Designing a nanobody against PilT

A glutamate stands beside a hydrophobic loop on the twitching motility protein PilT, where one binder arginine can pair with its charge while lying against a valine and an isoleucine. This spot is part of the site covered by the nanobody studied here. All structures and binding effects described below are computational predictions, not experimental measurements.

The target sequence is: MSKQEIVYNVKEEIAMIQIIVGAKGKGKTKILIDKANSEIGAVKGNVFYLDKSNKIMYELNNKIRLINVKDYCIETPKEFIGFVCGLIAANHDLQKIYLDSFMKIACTCQEDISDVLDKIEMISTKFQVDFIISISINENDLPDTKKQNVIVAL

The starting nanobody is: EVQLVESGGGVVQPGRSLRLSCAASGFYLFTYDMHWVRQAPGKGLEWIGWIRPRGSTGYNPSLKSLVTISRDDSTNTLYLQMNSLRAEDTAIYYCARADIGASGSYMVYWGKGTLVTVSS

Backbone model:
């Protein structure tokens, strides 16, 4: 009996969206990169890492596709949501998406972030894609309905 | 490279307490649900409990009063405290990391285990 067979029979309730919060410069990106690199070995499908630049390209495992969102004319939250849906539609085996610098890449702010996060959650549920999201915000300023998804507050 | 190494097992008298350790490397413990699982001789795996990233815990109802899971983030070490040990607690004890997947969670990385023998 393999450990993988045993693991399948021991299920735990886990959120499909995980959020890392904290002020700029508190180490969120390091945590997100470390998580992505340590998870890629267990993922059988495709993994994307979305960021505002290519600066971290050499820190990511080469199986992780780094996408600089700023290259693709994304200027509004609706365009960002469409972009994510487009990635999913074009990549049938996409399993995980890491979203770094969320407010920058999603073109949103603290006041409007709730709507964008709700749409990401709907996408995650509908398409069975995990999202791990880094947001430069204090936990107290995150919408209350998303605080249960916070795994790290820096 | 993700690694989990359990320690602290050995022979212990009935009624005594024992604390097991699980040293993690290659990832931060506080970013994952971590589990303890045991396997008694000739038996299947029995889930003991878990600790969530933010520190809340959950336990197998049959073991709830006998065990406590904790974590030291500064040393990246997971702990299992077991009290009032009985012969039926003789088992190999494993720690495991649960990864989130689209089809739920599953334990992907396991340690090699540490043997606890409860006998007079």

Numbering runs sequentially along each chain rather than by an antibody scheme. Target residues are always marked as such, and all others belong to the binder. Each trial mutates the parent sequence, meaning the best design so far.

At the start, the binding loop CDR1 lies along the target helix carrying Ile31 to Glu39. In CDR2, Arg54 pairs with that glutamate, target Glu139. CDR3 reaches target Ile14, Ser38 and Gln128, while framework residues cover the target's N-terminal stretch.

Trial 1 makes Pro53Thr in CDR2, with Ser105Arg and Met107Leu in CDR3. Pro53 rests against target Ile151, and the other two have no lasting contact. Predicted affinity rises, and this becomes the parent sequence. Thr53 keeps the packing and adds a hydrogen bond to the backbone of target Ile151, which proline cannot donate. Leu107 settles against target Val7, while Arg105 only grazes target Gln4. The new bond and hydrophobic contact are plausible causes, but their shares cannot be separated.

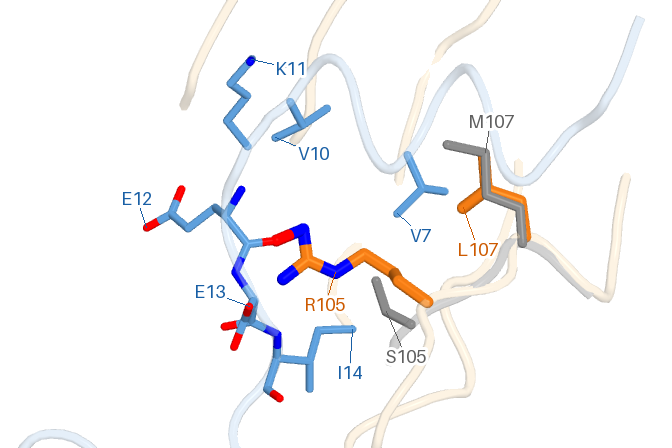
Ser105Arg and Met107Leu near target Val7 and Val10 to Ile14, with old side chains gray, new ones orange and target residues blue. In every panel, a dashed line is a polar contact in that particular model; only those that persist from model to model count as bonds in the text.

Trial 2 pairs Phe30Trp in CDR1 with Asp99Leu in CDR3. Phe30 lies against target Ile31 and Val152, and Asp99 brushes target Glu39 and Ala42. The pair is predicted to weaken binding. Trp30 keeps the same partners, and Leu99 skims target Ala42 and Lys96. In the framework, Trp110 gains target Gln4 while Trp47 loses target Ile6. The larger ring may nudge the binder aside, and the leucine finds little surface to bury.

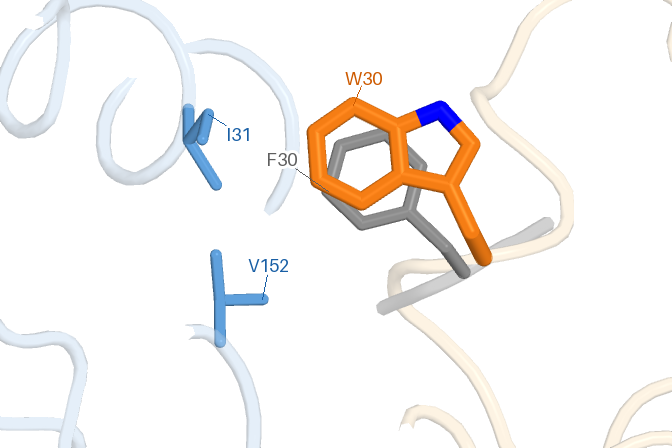
Phe30Trp with target Ile31 and Val152.

Trial 3 combines Arg52Tyr in CDR2 with Asp99Asn and Leu107Phe. Arg52 has no regular partner, Asp99 lightly touches target Glu39 and Ala42, and Leu107 contacts target Val7. Predicted affinity falls sharply. The variant cannot be placed on the target with confidence, so there are no contacts to explain the loss.

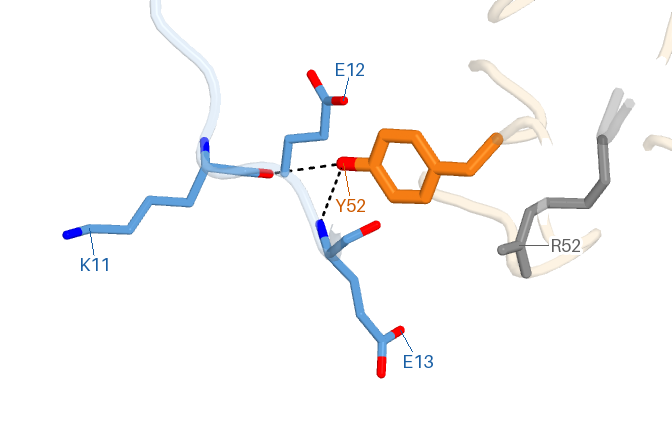
Arg52Tyr with target Lys11, Glu12 and Glu13.

Trial 4 changes neighbours in CDR3 through Arg105Phe and Tyr106Ser. Both old residues just reach target Gln4. The variant comes out far behind in the prediction. Phe105 now meets target Ile14, and Ser106 holds no contact. Losing such faint contacts hardly explains the drop, so an effect on loop shape is possible.

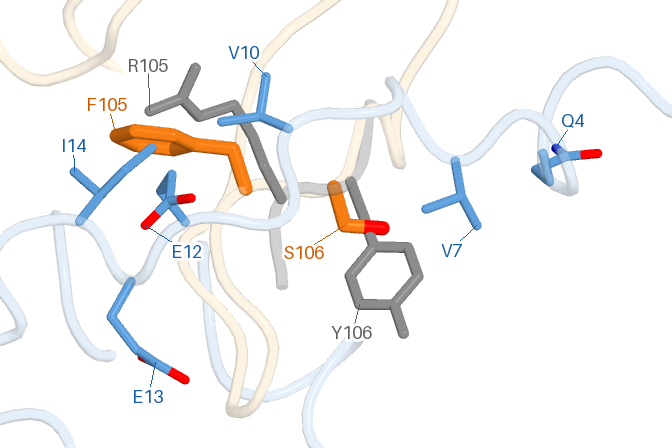
Arg105Phe and Tyr106Ser with target Gln4, Val7 and Ile14.

Trial 5 introduces Thr31Gln in CDR1, Arg54Met in CDR2 and Ala102Arg in CDR3. Thr31 lies against target Lys35 and bonds to it through its own backbone. Arg54 bridges to target Glu139 and covers target Val150 and Ile151, and the Ala102 backbone bonds to target Asp130. Predicted binding is greatly reduced, and no reliable pose emerges. Methionine cannot form the salt bridge, which may matter, though the added bulk at 31 and 102 could also contribute.

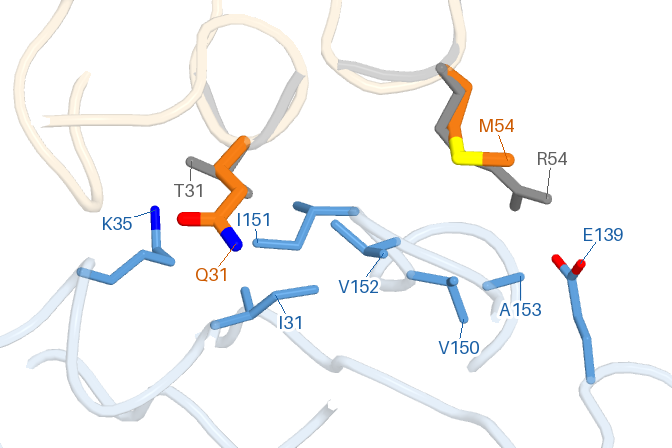
Thr31Gln and Arg54Met, overlaid on the parent pose, with target Lys35, Glu139, Val150 and Ile151.

Trial 6 tests Thr53Tyr with Arg105Gln. Thr53 hydrogen-bonds to the backbone of target Ile151, and Arg105 grazes target Gln4. These mutations are expected to reduce affinity substantially. Tyr53 still touches target Ile151 but loses the bond, while Gln105 makes a backbone-to-backbone bond with target Val10. Tyrosine's hydroxyl probably sits too far out to stand in for threonine's.

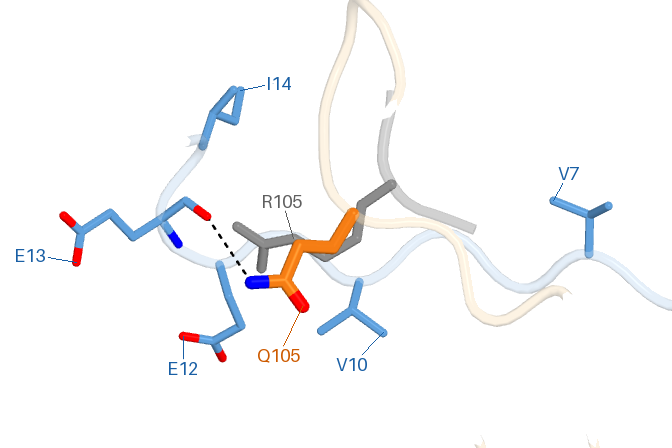
Arg105Gln with target Val7, Val10 and Ile14.

Trial 7 brings together Thr31Val, Thr53Pro and Arg105Tyr. The threonines bond to target Lys35 and Ile151 respectively, and Arg105 brushes target Gln4. Predicted affinity falls. Val31 keeps its backbone bond, but Pro53 offers only packing. Tyr105 gains target Val7 and Ile14, and Ala102 gains target Gln95, while Val2 leaves target Ser38 and Tyr32 leaves target Lys35. The new packing apparently fails to repay the lost bond and the looser hold on the helix.

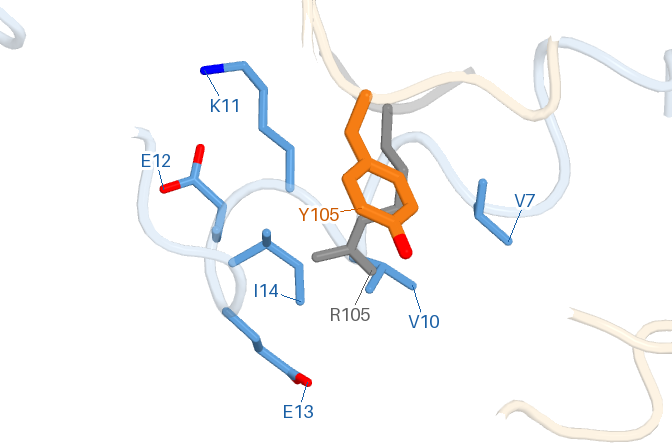
Arg105Tyr with target Val7 and Val10 to Ile14.

Trial 8 makes Tyr32Arg in CDR1 and Trp50Lys in CDR2. Tyr32 lies against target Lys35 and Glu39 and hydrogen-bonds to target Ser38 and Glu39, whereas Trp50 has no stable contact. The pair is predicted to weaken binding greatly, and the binder's position becomes uncertain. Arginine might seem suited to a glutamate, but it probably cannot reproduce the ring's fit, and target Lys35 may repel it.

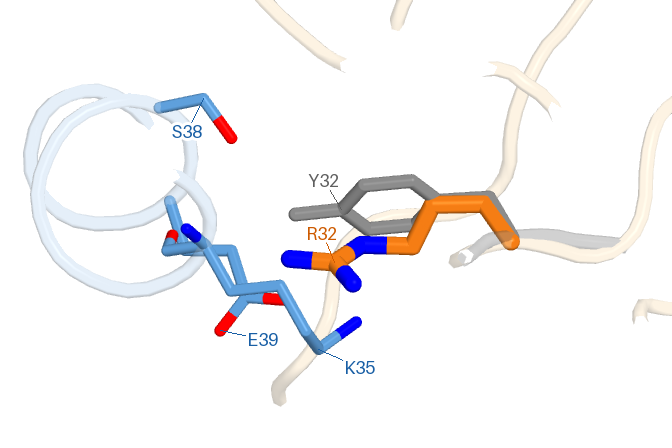
Tyr32Arg, overlaid on the parent pose, with target Lys35, Ser38 and Glu39.

Trial 9 couples Phe30Met with Ala98Asp in CDR3. Phe30 contacts target Ile31 and Val152, and Ala98 scarcely reaches target Ile14. Predicted binding is improved, and both mutations join the parent sequence. Met30 rests on target Val152, while Asp98 has no lasting partner. The Tyr28 backbone now bonds to target Asp34 and Thr31 meets target Val152, although Asp99 sits near the like charge of target Glu39. Flexible methionine may let CDR1 settle better than either aromatic residue does, but an indirect effect of Asp98 is also possible.

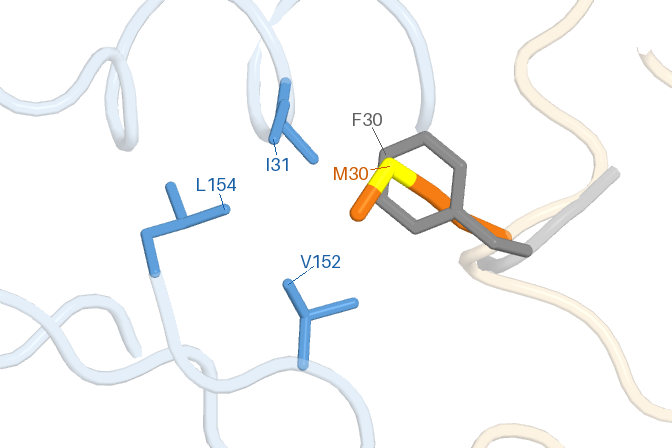
Phe30Met with target Ile31, Val152 and Leu154.

Trial 10 tries Thr31Asn with Gly101Arg in CDR3. Thr31 bonds to target Lys35 and touches target Val152, and Gly101 skims target Asp130. Predicted affinity falls steeply. With no dependable pose, the cause is a guess: arginine may not fit where glycine does, and asparagine lacks threonine's methyl group for packing.

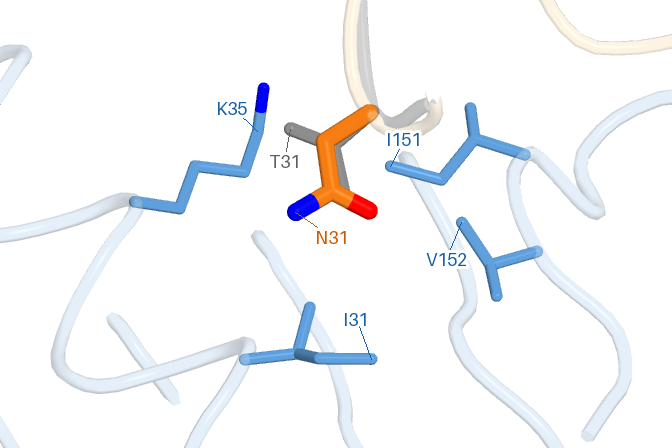
Thr31Asn, overlaid on the parent pose, with target Ile31, Lys35 and Val152.

Trial 11 consists of Arg54Gly and Asp98Phe. Arg54 engages target Glu139, Val150 and Ile151, while Asp98 makes no regular contact. The variant finishes far behind in the prediction and has no trustworthy pose. Glycine removes both the charge and the long packing surface at 54, a likely cause that agrees with trial 5, though a ring at 98 could also disturb CDR3.

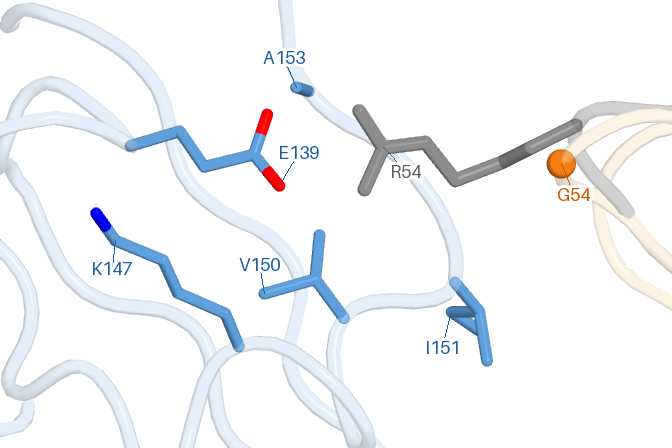
Arg54Gly, overlaid on the parent pose, with target Glu139, Val150 and Ile151.

Trial 12 pairs Tyr28Arg in CDR1 with Ser103Thr in CDR3. Tyr28 covers target Ile31 and Asp34, bonding to the latter through its backbone, and Ser103 grazes target Gln128. Predicted binding is reduced. Arg28 keeps both neighbours and trades the backbone bond for a salt bridge with target Asp34, while Thr103 remains marginal. A surface salt bridge competes with water and may be worth less than the tyrosine's fit.

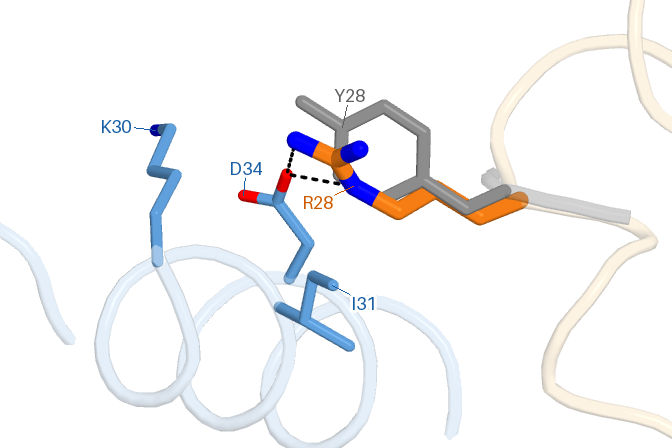
Tyr28Arg with target Lys30, Ile31 and Asp34.

Trial 13 combines Tyr28Thr, Tyr32Gln and Arg52Tyr. Tyr28 contacts target Ile31 and Asp34, Tyr32 bonds to target Ser38 and Glu39, and Arg52 has no steady partner. Together they are expected to reduce affinity severely. No clear pose results. Removing both rings from the helix is a plausible cause, but Arg52Tyr also accompanies the large loss in trial 3.

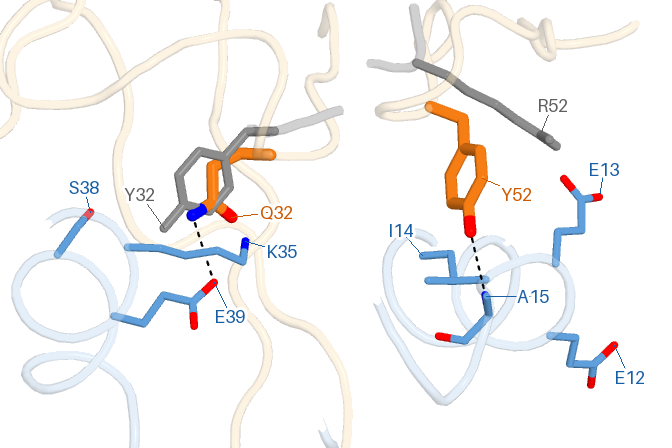
Arg52Tyr and Tyr32Gln with target Glu12, Glu13, Lys35, Ser38 and Glu39.

Trial 14 makes Thr31Gln and Asp99Ser. Thr31 engages target Lys35 and Val152, and Asp99 lies close to target Glu39. Predicted affinity falls a long way. Ser99 makes no steady contact, so the like-charge pairing is gone. Gln31 keeps its backbone bond but packs against target Ile31 instead of target Val152. Tyr28 loses that isoleucine and its bond to target Asp34, and Val2 loses target Ser38. The longer glutamine seems to displace Tyr28, and Asp99 may have a role its contacts do not show.

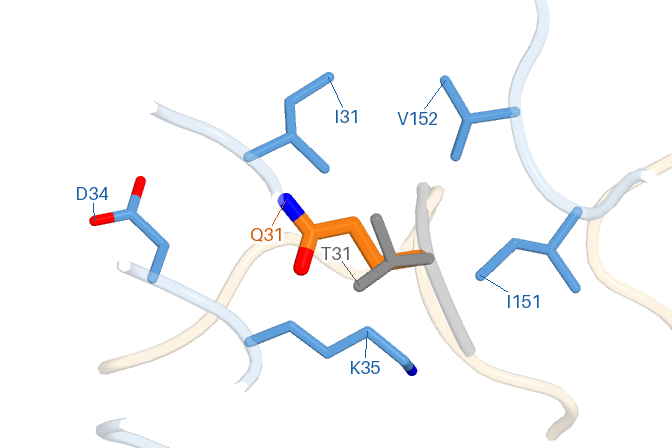
Thr31Gln with target Ile31, Asp34, Lys35 and Val152.

Trial 15 joins Trp50Lys to Val108Arg in CDR3. Trp50 has no persistent contact, and Val108 sits against target Ala42. The variant comes out behind in the prediction. Lys50 forms a salt bridge with target Glu12, Arg108 still meets target Ala42, and Asp99 is no longer close to target Glu39. These contacts look favourable and leave the result unexplained, though Trp50 may support the nanobody's own loops.

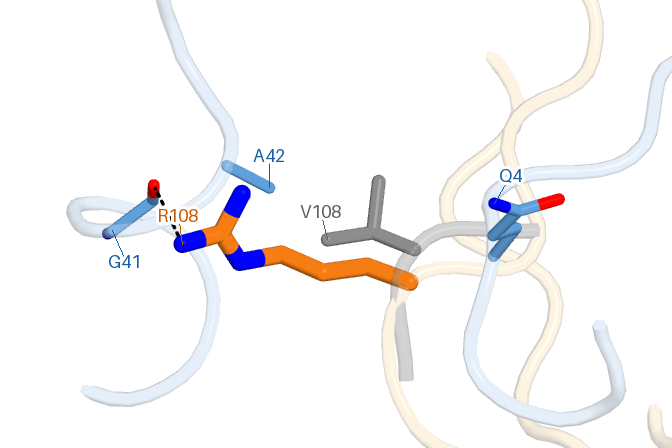
Val108Arg with target Gln4, Gly41 and Ala42.

Trial 16 tests Ala102Ser with Tyr106Arg. Ala102 touches target Gln128 and bonds through its backbone to target Asp130, while Tyr106 brushes target Gln4 and Tyr8. The pair is predicted to strengthen binding and is carried forward. Ser102 keeps alanine's contacts and adds hydrogen bonds to target Asp130 and the backbone of target Gln128, plus a backbone-to-backbone bond with target Ala15. Arg106 bonds to the backbone of target Ala42. Ile100 gains target Ile14 and Ala15, and Tyr28 gains target Lys30. A small hydroxyl and a long hydrogen-bond donor probably anchor CDR3 at separate points, though neither is tested alone.

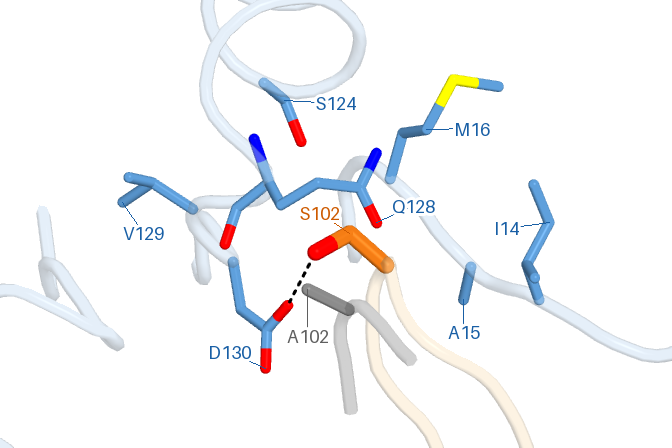
Ala102Ser with target Ala15, Gln128 and Asp130.

The best design overall carries Phe30Met, Pro53Thr, Ala98Asp, Ala102Ser, Ser105Arg, Tyr106Arg and Met107Leu. Its predicted binding is much improved over the start, and its interface is modelled with confidence.

Its sequence is: EVQLVESGGGVVQPGRSLRLSCAASGFYLMTYDMHWVRQAPGKGLEWIGWIRTRGSTGYNPSLKSLVTISRDDSTNTLYLQMNSLRAEDTAIYYCARDDIGSSGRRLVYWGKGTLVTVSS

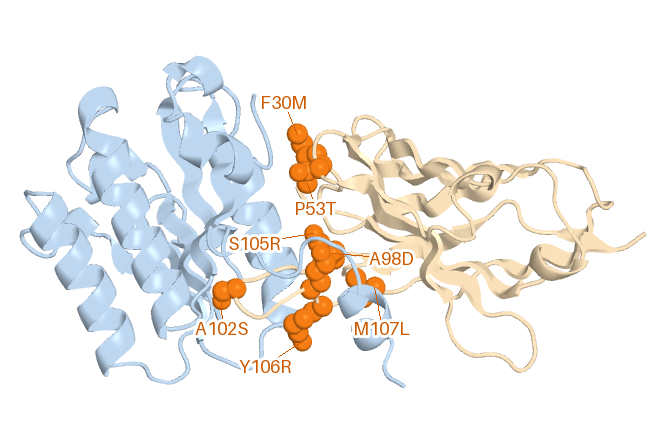
The final complex, with the target pale blue, the binder pale orange and side chains that differ from the start as orange spheres.

Because mutations always come in groups, preferences at single positions remain inferences. Along the target helix from Lys30 to Glu39, the predictions favour tyrosines at binder positions 28 and 32, a compact threonine at 31 and a flexible hydrophobic residue at 30. Beside target Ile151 and Glu139, they favour a short hydrogen-bond donor at 53 and arginine at 54. In CDR3 they favour a small hydroxyl at 102, arginines at 105 and 106, and leucine at 107 against target Val7. Arg97, Ile100 and the framework residues Leu45, Trp47 and Trp110 also carry the interface, but are never varied.

The predictions disfavour designs that add bulk at 31, 53, 101 or 102, or that replace Trp50, Arg52 or Asp99, however idle those residues look. They also give no reward for trading an aromatic ring for a new salt bridge. What they favour on this target is preserved hydrophobic packing, supplemented by hydrogen bonds to its exposed backbone.